Engineer: The target is a DUF2442 domain-containing protein from Pseudomonadota, possibly just one domain of it. The site spans two strands and their neighbouring residues, and the binder is a nanobody.

Target sequence: MNHTITECRAEGNYTLWLRFDDGLEGRVYLGDLVSTMSYSAISDEATFSRVAIDPVSNAVTWGGGINLDPELLYRDLATKSQAALH

Starting nanobody: EVQVVESGGGLVQPGGSLRLSCAASGFSFSFSDVTIAWYRQAPGNQHERVAIILNDGSTIYRDSVKGRFTISRDNAKNTGYLQMNSLKSEDTAVYYCATNGRDDEDASISKLYWGQGTQVTVSS

Modelled complex:
Amino acid sequence: MNHTITECRAEGNYTLWLRFDDGLEGRVYLGDLVSTMSYSAISDEATFSRVAIDPVSNAVTWGGGINLDPELLYRDLATKSQAALH
Amino acid sequence: EVQVVESGGGLVQPGGSLRLSCAASGFSFSFSDVTIAWYRQAPGNQHERVAIILNDGSTIYRDSVKGRFTISRDNAKNTGYLQMNSLKSEDTAVYYCATNGRDDEDASISKLYWGQGTQVTVSS
């Protein structure tokens, strides 16, 4: 199943807000991830804030090969993070 | 305000051809700097990427359309195109054009701009 990210924004405390093409939206906490070796380059708050949607892959990207898979993010929002159910 | 409008869809027999257009307007960024992507959605399915053309003109295609579909762009007209040849029933879907950018009110939001889509129907 492919889900398309249509909007994203970095928020404080390593939090990423996302919206998908089916209307699912919510926040994902990335603090544990940016502590890992592979993602440490985006632990700087200014770098983290420059997040964008990669137009080729639809991944969340910070450039330099630092990406998050939209399907993993979707599953996280659908099962753990608050969905926009207000 | 950025707008994207798809056109050129219709009903066609298998083996036929259609040319889709993607007209973009209202953007504060140069059209030559964006990526244009065509997506499609059949009933009951999620969107799938069909073809992508980057700002440098390089292209990426879904395997099932390679050799049959050609994506192109005319930056002077702020328009993208999808030439669809050798159409099959499996190509039946609503086709959407997407461009990347930032929200026009909050530049901290990265956003894909989509149109309302254009229906392509390939009936045997």

Analyst: All structures here, and all verdicts on whether a substitution strengthens, weakens or preserves binding, are computed rather than measured. Numbering is sequential along each chain, with no antibody scheme. Each step builds on the best design so far and is compared with it.

Engineer: What does Asp106→Arg do in the binder's CDR3 loop?

Analyst: It is predicted to impair binding severely. Asp106 only grazes target Arg9, and the variant has no reliable bound pose. Replacing a negative charge with a positive one near that arginine could cause repulsion.

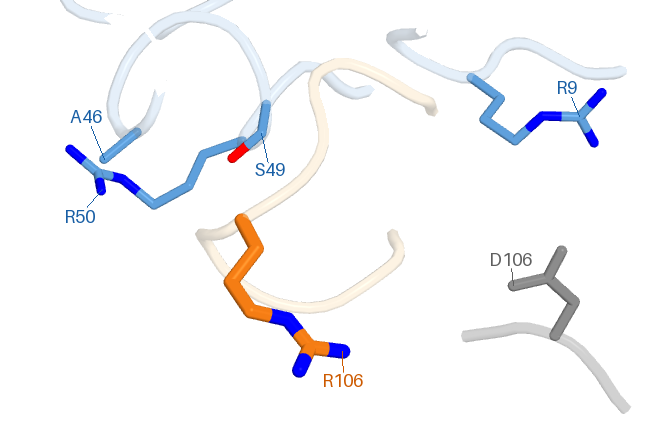
Asp106→Arg is overlaid on the earlier pose, with the old side chain gray, the new one orange, and target Arg9, Ala46, Ser49 and Arg50 blue. In every panel, a dashed line is a polar contact in that particular model; some don't hold up in repeat predictions, and the text doesn't count them.

Engineer: And an uncharged residue there, Asp106→Ile?

Analyst: That also ranks far lower, and the binder cannot be placed with confidence. Isoleucine adds no positive charge, so aspartate itself may contribute, through attraction to target Arg9 or by shaping the loop.

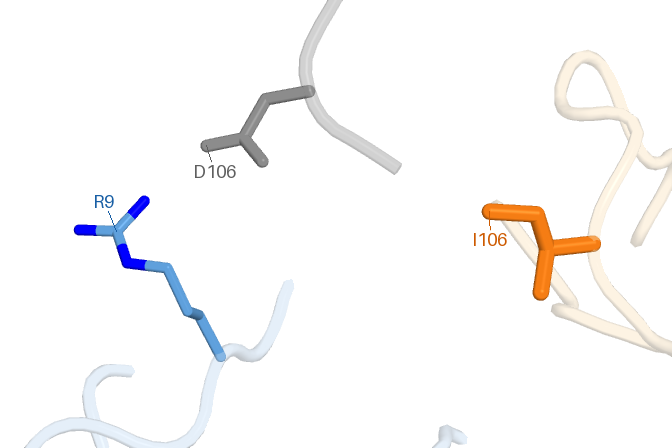
Asp106→Ile is overlaid on the earlier pose beside target Arg9.

Engineer: What about Ser108→Trp with Lys111→Glu, further along CDR3?

Analyst: The calculation strongly disfavors the pair. Ser108 rests against target Arg9 and Lys111 against target Glu7; where their replacements sit is uncertain. Tryptophan might crowd the site, or glutamate might repel Glu7, but the effects cannot be separated.

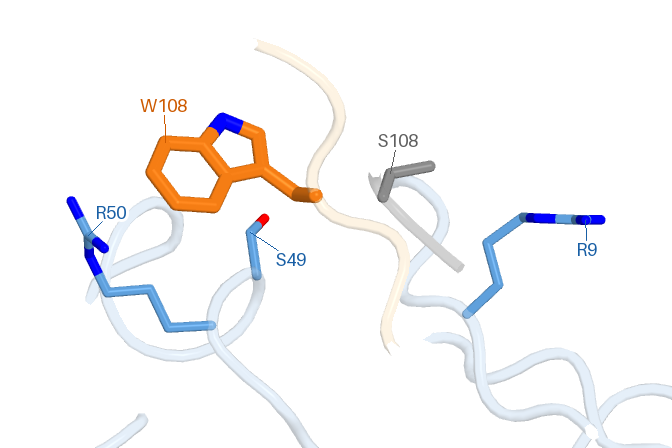
Ser108→Trp is shown with target Arg9, Ser49 and Arg50.

Engineer: How does Ser110→Thr fare in the same loop?

Analyst: It ranks lower. Ser110 bridges the target's two strands: it makes a backbone-to-backbone hydrogen bond with Cys8, touches Ala52 and hydrogen-bonds to the Ile53 backbone. Threonine yields no dependable pose. Its branch next to the main chain may fit poorly here.

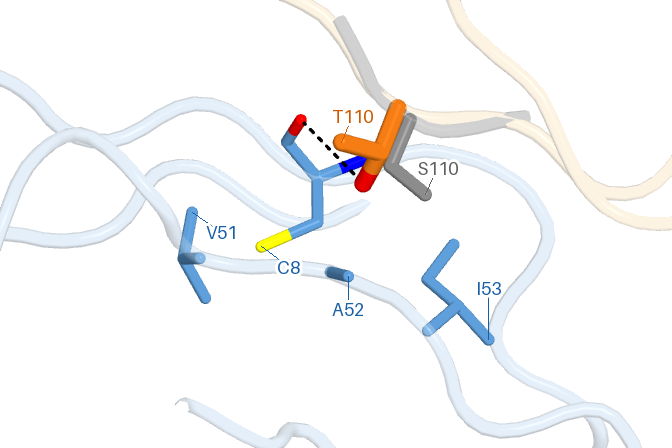
Ser110→Thr is shown with target Cys8, Val51, Ala52 and Ile53.

Engineer: Suppose CDR3 takes Gly101→Ile and Lys111→Arg.

Analyst: Together they are predicted to destabilize the complex greatly. Gly101 has no persistent target contact, Lys111 lies against target Glu7, and the variant's contacts are unresolved. Arginine keeps the charge, so its different shape or the loss of glycine's flexibility could be responsible.

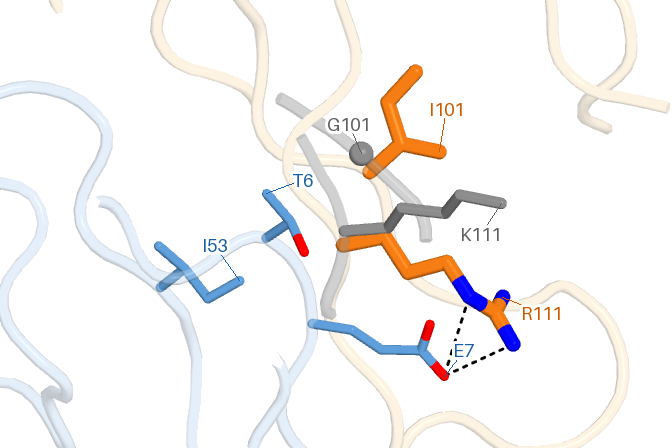
Gly101→Ile and Lys111→Arg appear with target Thr6, Glu7 and Ile53.

Engineer: What happens with Asp106→Ala and Ser110→Phe?

Analyst: Predicted binding is sharply diminished, and no trustworthy pose emerges. The pair removes both the acid near target Arg9 and the hydroxyl near target Ile53. Since other replacements of Asp106 rank far lower alone, this says little about phenylalanine.

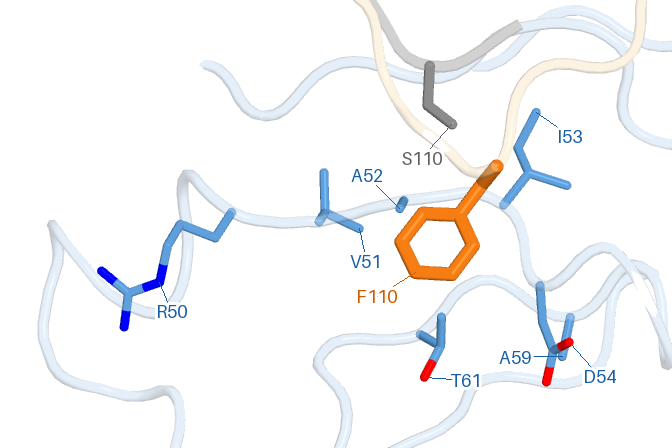
Ser110→Phe is overlaid on the earlier pose near target Val51, Ala52, Ile53 and Asp54.

Engineer: And Asp106→Pro by itself?

Analyst: It is disfavored, though less heavily than arginine or isoleucine. Proline also removes the charge near target Arg9, and it restricts the backbone. Without a reliable pose, the contacts cannot explain the smaller penalty.

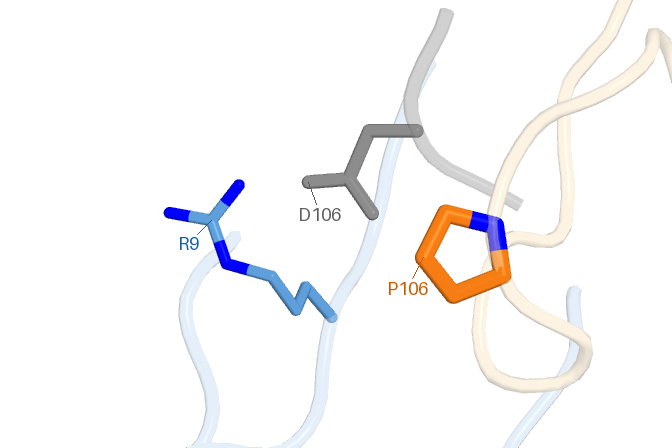
Asp106→Pro is overlaid on the earlier pose next to target Arg9.

Engineer: What does Ser110→Lys give?

Analyst: It is predicted to diminish binding. The placement is too uncertain to tell whether serine's bonds to target Cys8 and Ile53 survive. A flexible, charged side chain may be a poor partner for the target's nonpolar Ala52 and Ile53.

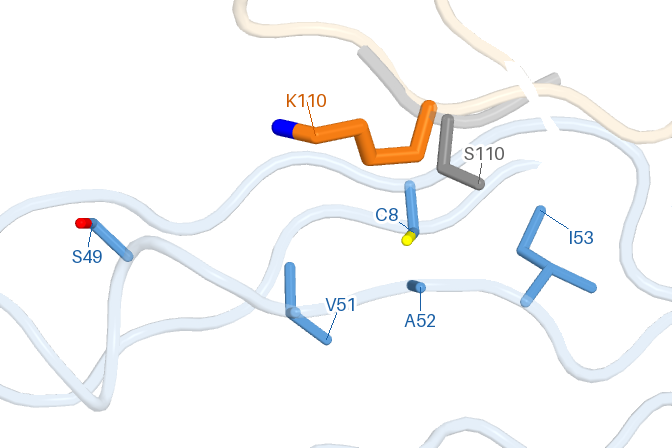
Ser110→Lys is shown with target Cys8, Ser49, Val51, Ala52 and Ile53.

Engineer: How about Arg102→Val with Ser108→Gly, both in CDR3?

Analyst: That variant ranks far lower, with no clear bound arrangement. Arg102 hydrogen-bonds to the backbone of target Val51, which a valine side chain cannot do. Glycine removes the side chain beside target Arg9 and may loosen the loop. Either could matter.

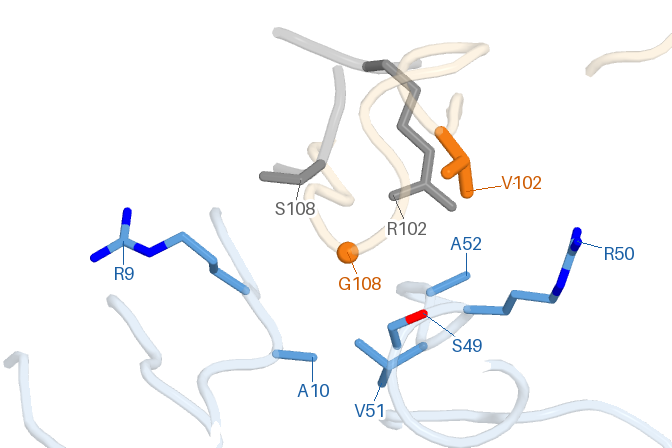
Arg102→Val and Ser108→Gly appear with target Arg9, Ala10, Arg50 and Val51.

Engineer: And Ser108→Trp alongside Ile109→Tyr?

Analyst: They are predicted to impair binding greatly. Both original residues touch target Arg9, and Ile109 also meets target Glu7. Two adjacent aromatics may be too bulky along that strand, though no dependable pose confirms it.

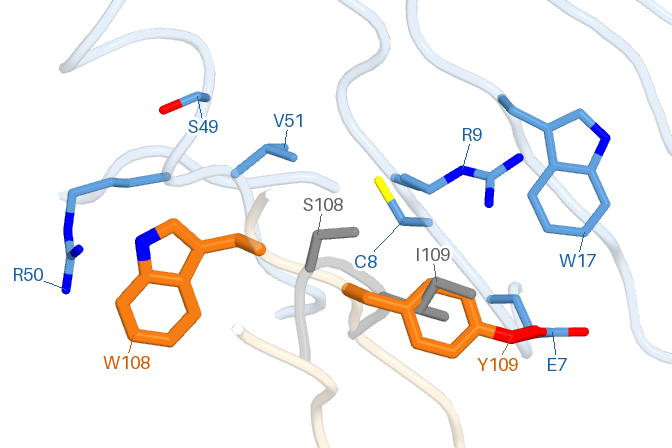
Ser108→Trp and Ile109→Tyr appear with target Glu7, Arg9, Trp17 and Arg50.

Engineer: What about Asp106→Asn with Ser108→Arg?

Analyst: The calculation heavily disfavors them and leaves the new contacts undefined. Both positions start near target Arg9, so losing an acid while adding a base may be electrostatically costly. Neither substitution can be blamed individually, and the start remains the best design so far.

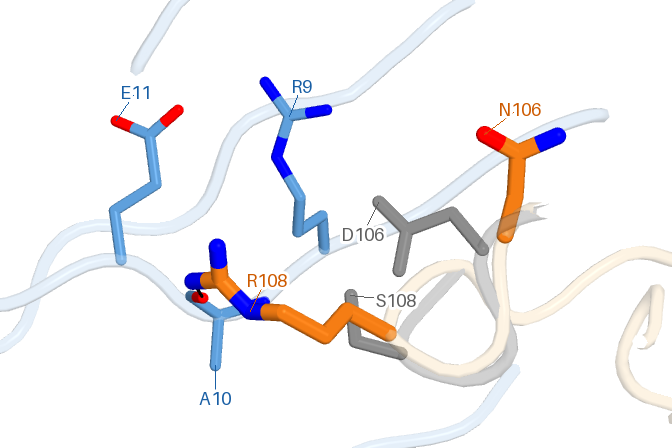
Asp106→Asn and Ser108→Arg are shown with target Arg9, Ala10 and Glu11.

Engineer: What does Ser110→His do?

Analyst: It is predicted to boost binding greatly and is carried forward. Histidine retains serine's hydrogen bonds to target Cys8 and Ile53 and its contact with Ala52, while adding packing against Ile53. A flat, polar ring may fill this space better than branched threonine or charged lysine.

Elsewhere, binder framework residues Tyr39 and Gln46 gain packing against target Thr4 and a hydrogen bond to target His3, respectively. CDR2 Ile60 meets target Val56, while binder Ser108 stops leaning on target Arg9. Some of the benefit may therefore come from the whole binder settling differently.

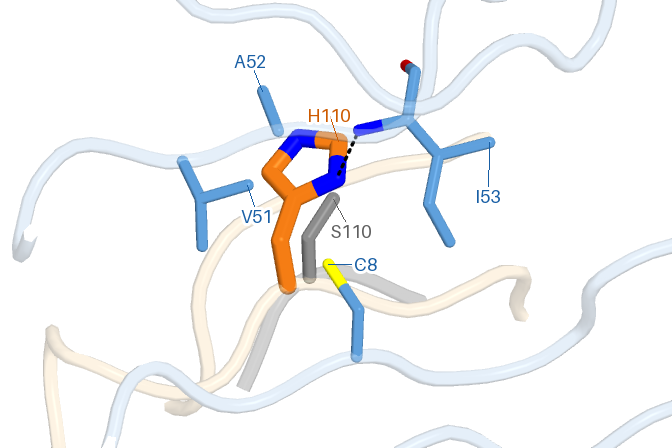
Ser110→His is shown with target Cys8, Val51, Ala52 and Ile53.

Engineer: On that background, what about Thr35→Leu in CDR1 and Ile60→Phe in CDR2?

Analyst: The complex is predicted to be strongly destabilized. Thr35 sits against target Pro55 and Ile60 against target Val56, but the variant cannot be positioned reliably. This target loop may lack room for one or both larger side chains.

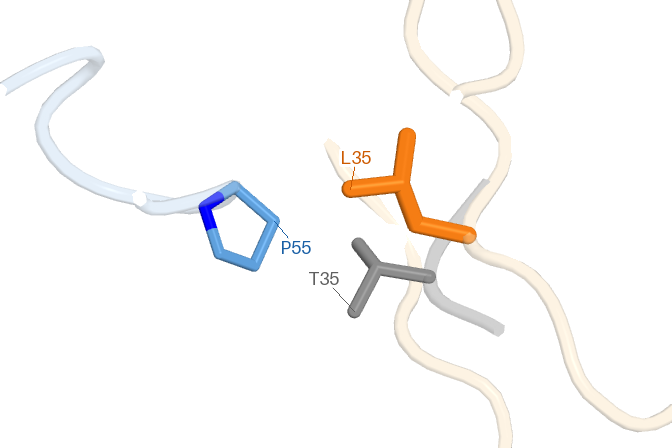
Thr35→Leu is shown beside target Pro55.

Engineer: And Thr35→Ser with Ile109→Thr?

Analyst: That ranks higher, so both join His110 in the best design so far. Ser35 still touches target Pro55, and Thr109 still lies against target Glu7 and Arg9. Binder framework Arg49 gains a hydrogen bond to the Pro55 backbone and contact with target Val56, while CDR2 Ile52 now reaches Pro55.

The smaller serine may let that target loop settle closer, and threonine may suit charged neighbours better than isoleucine does. The step does not show which matters more.

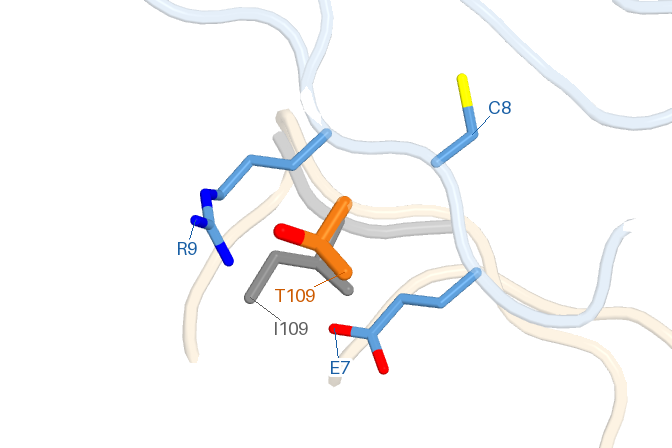
Ile109→Thr is shown with target Glu7, Cys8 and Arg9.

Engineer: What follows from Ser108→Arg with His110→Tyr?

Analyst: The pair is predicted to improve binding, and both are kept. By now Ser108 shares a backbone hydrogen bond with target Ala10; arginine preserves it and adds packing against that residue. Tyr110 keeps the backbone bond to target Cys8 and the contacts with Ala52 and Ile53, but loses histidine's hydrogen bond to Ile53.

Packing may compensate for that loss, although credit belongs to the pair. Arg108 also appears in the disfavored variant with Asn106, so that result evidently does not rule it out in another context.

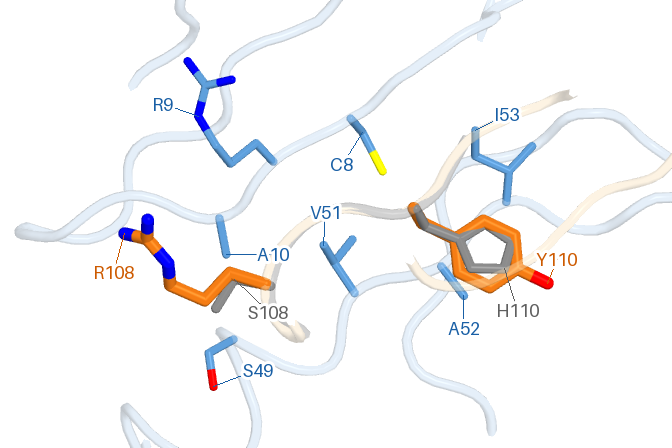
Ser108→Arg and His110→Tyr appear with target Cys8, Arg9, Ala10, Ala52 and Ile53.

Engineer: How does Asn100→Val fare, early in CDR3?

Analyst: It ranks far lower. Asn100 only brushes target Ile53, Asp54 and Pro55, and valine still brushes Ile53 and Pro55. That small difference does not explain so large a drop; asparagine may help support the loop's shape.

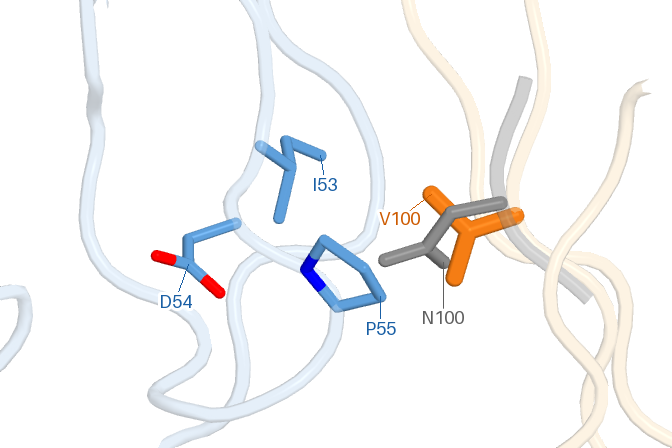
Asn100→Val is shown with target Ile53, Asp54 and Pro55.

Engineer: And Ala107→Val with Tyr110→Lys in that loop?

Analyst: They are predicted to diminish binding sharply. Ala107 skims target Ser49, whereas valine makes no lasting contact. Lys110 keeps the backbone bond to target Cys8 and the packing against Ile53, and gains a hydrogen bond to the Val51 backbone, but leaves Ala52.

Binder Asp106 gains a salt bridge with target Arg9, yet binder Ser35 loses target Pro55, and binder Arg102 loses its hydrogen bond and packing with target Arg50. The new polar contacts apparently fail to cover the losses. This agrees with the earlier lysine result, though valine may contribute.

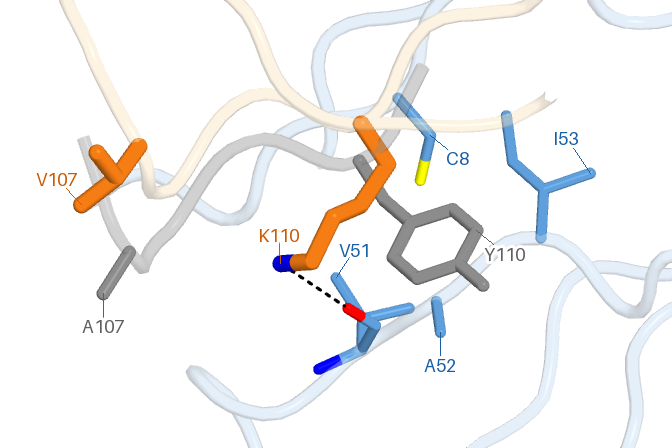
Ala107→Val and Tyr110→Lys appear with target Cys8, Val51, Ala52 and Ile53.

Engineer: Which design ranks highest overall?

Analyst: The one carrying Thr35→Ser, Ser108→Arg, Ile109→Thr and Ser110→Tyr. It ranks far above the start, and its interface is predicted with confidence.

Its sequence is: EVQVVESGGGLVQPGGSLRLSCAASGFSFSFSDVSIAWYRQAPGNQHERVAIILNDGSTIYRDSVKGRFTISRDNAKNTGYLQMNSLKSEDTAVYYCATNGRDDEDARTYKLYWGQGTQVTVSS

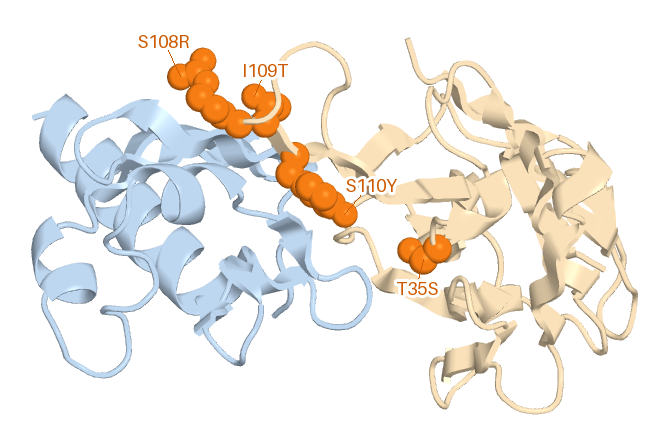
The whole complex shows the target in pale blue and the binder in pale orange, with side chains that differ from the start as orange spheres.

Engineer: So what does this target want from a binder?

Analyst: The predictions favor a CDR3 that runs along the target's first strand, with binder positions 108, 110 and 112 bonding backbone to backbone with target Ala10, Cys8 and Thr6. The clearest side-chain preference is at 110, where a polar aromatic ring lies against target Ala52 and Ile53: histidine, or tyrosine when paired with Arg108. Small polar residues at 35 and 109 are favored together, facing target Pro55 and the charged Glu7 and Arg9, respectively.

Around that core, binder Arg49, Ile52, Leu54 and Ile60 gather on target Val56, and binder Arg102 holds the backbone of target Arg50 and Val51. Framework Tyr39, Gln46, His47 and Trp114 cover the target's N-terminal stretch and Asp21.

The calculation also favors keeping binder Asn100 and Asp106, despite their faint contacts. It disfavors threonine or lysine at 110. On the weaker evidence of paired substitutions, it also argues against tryptophan at 108, larger residues at 35 and 60, and replacing Gly101, Arg102 or Lys111.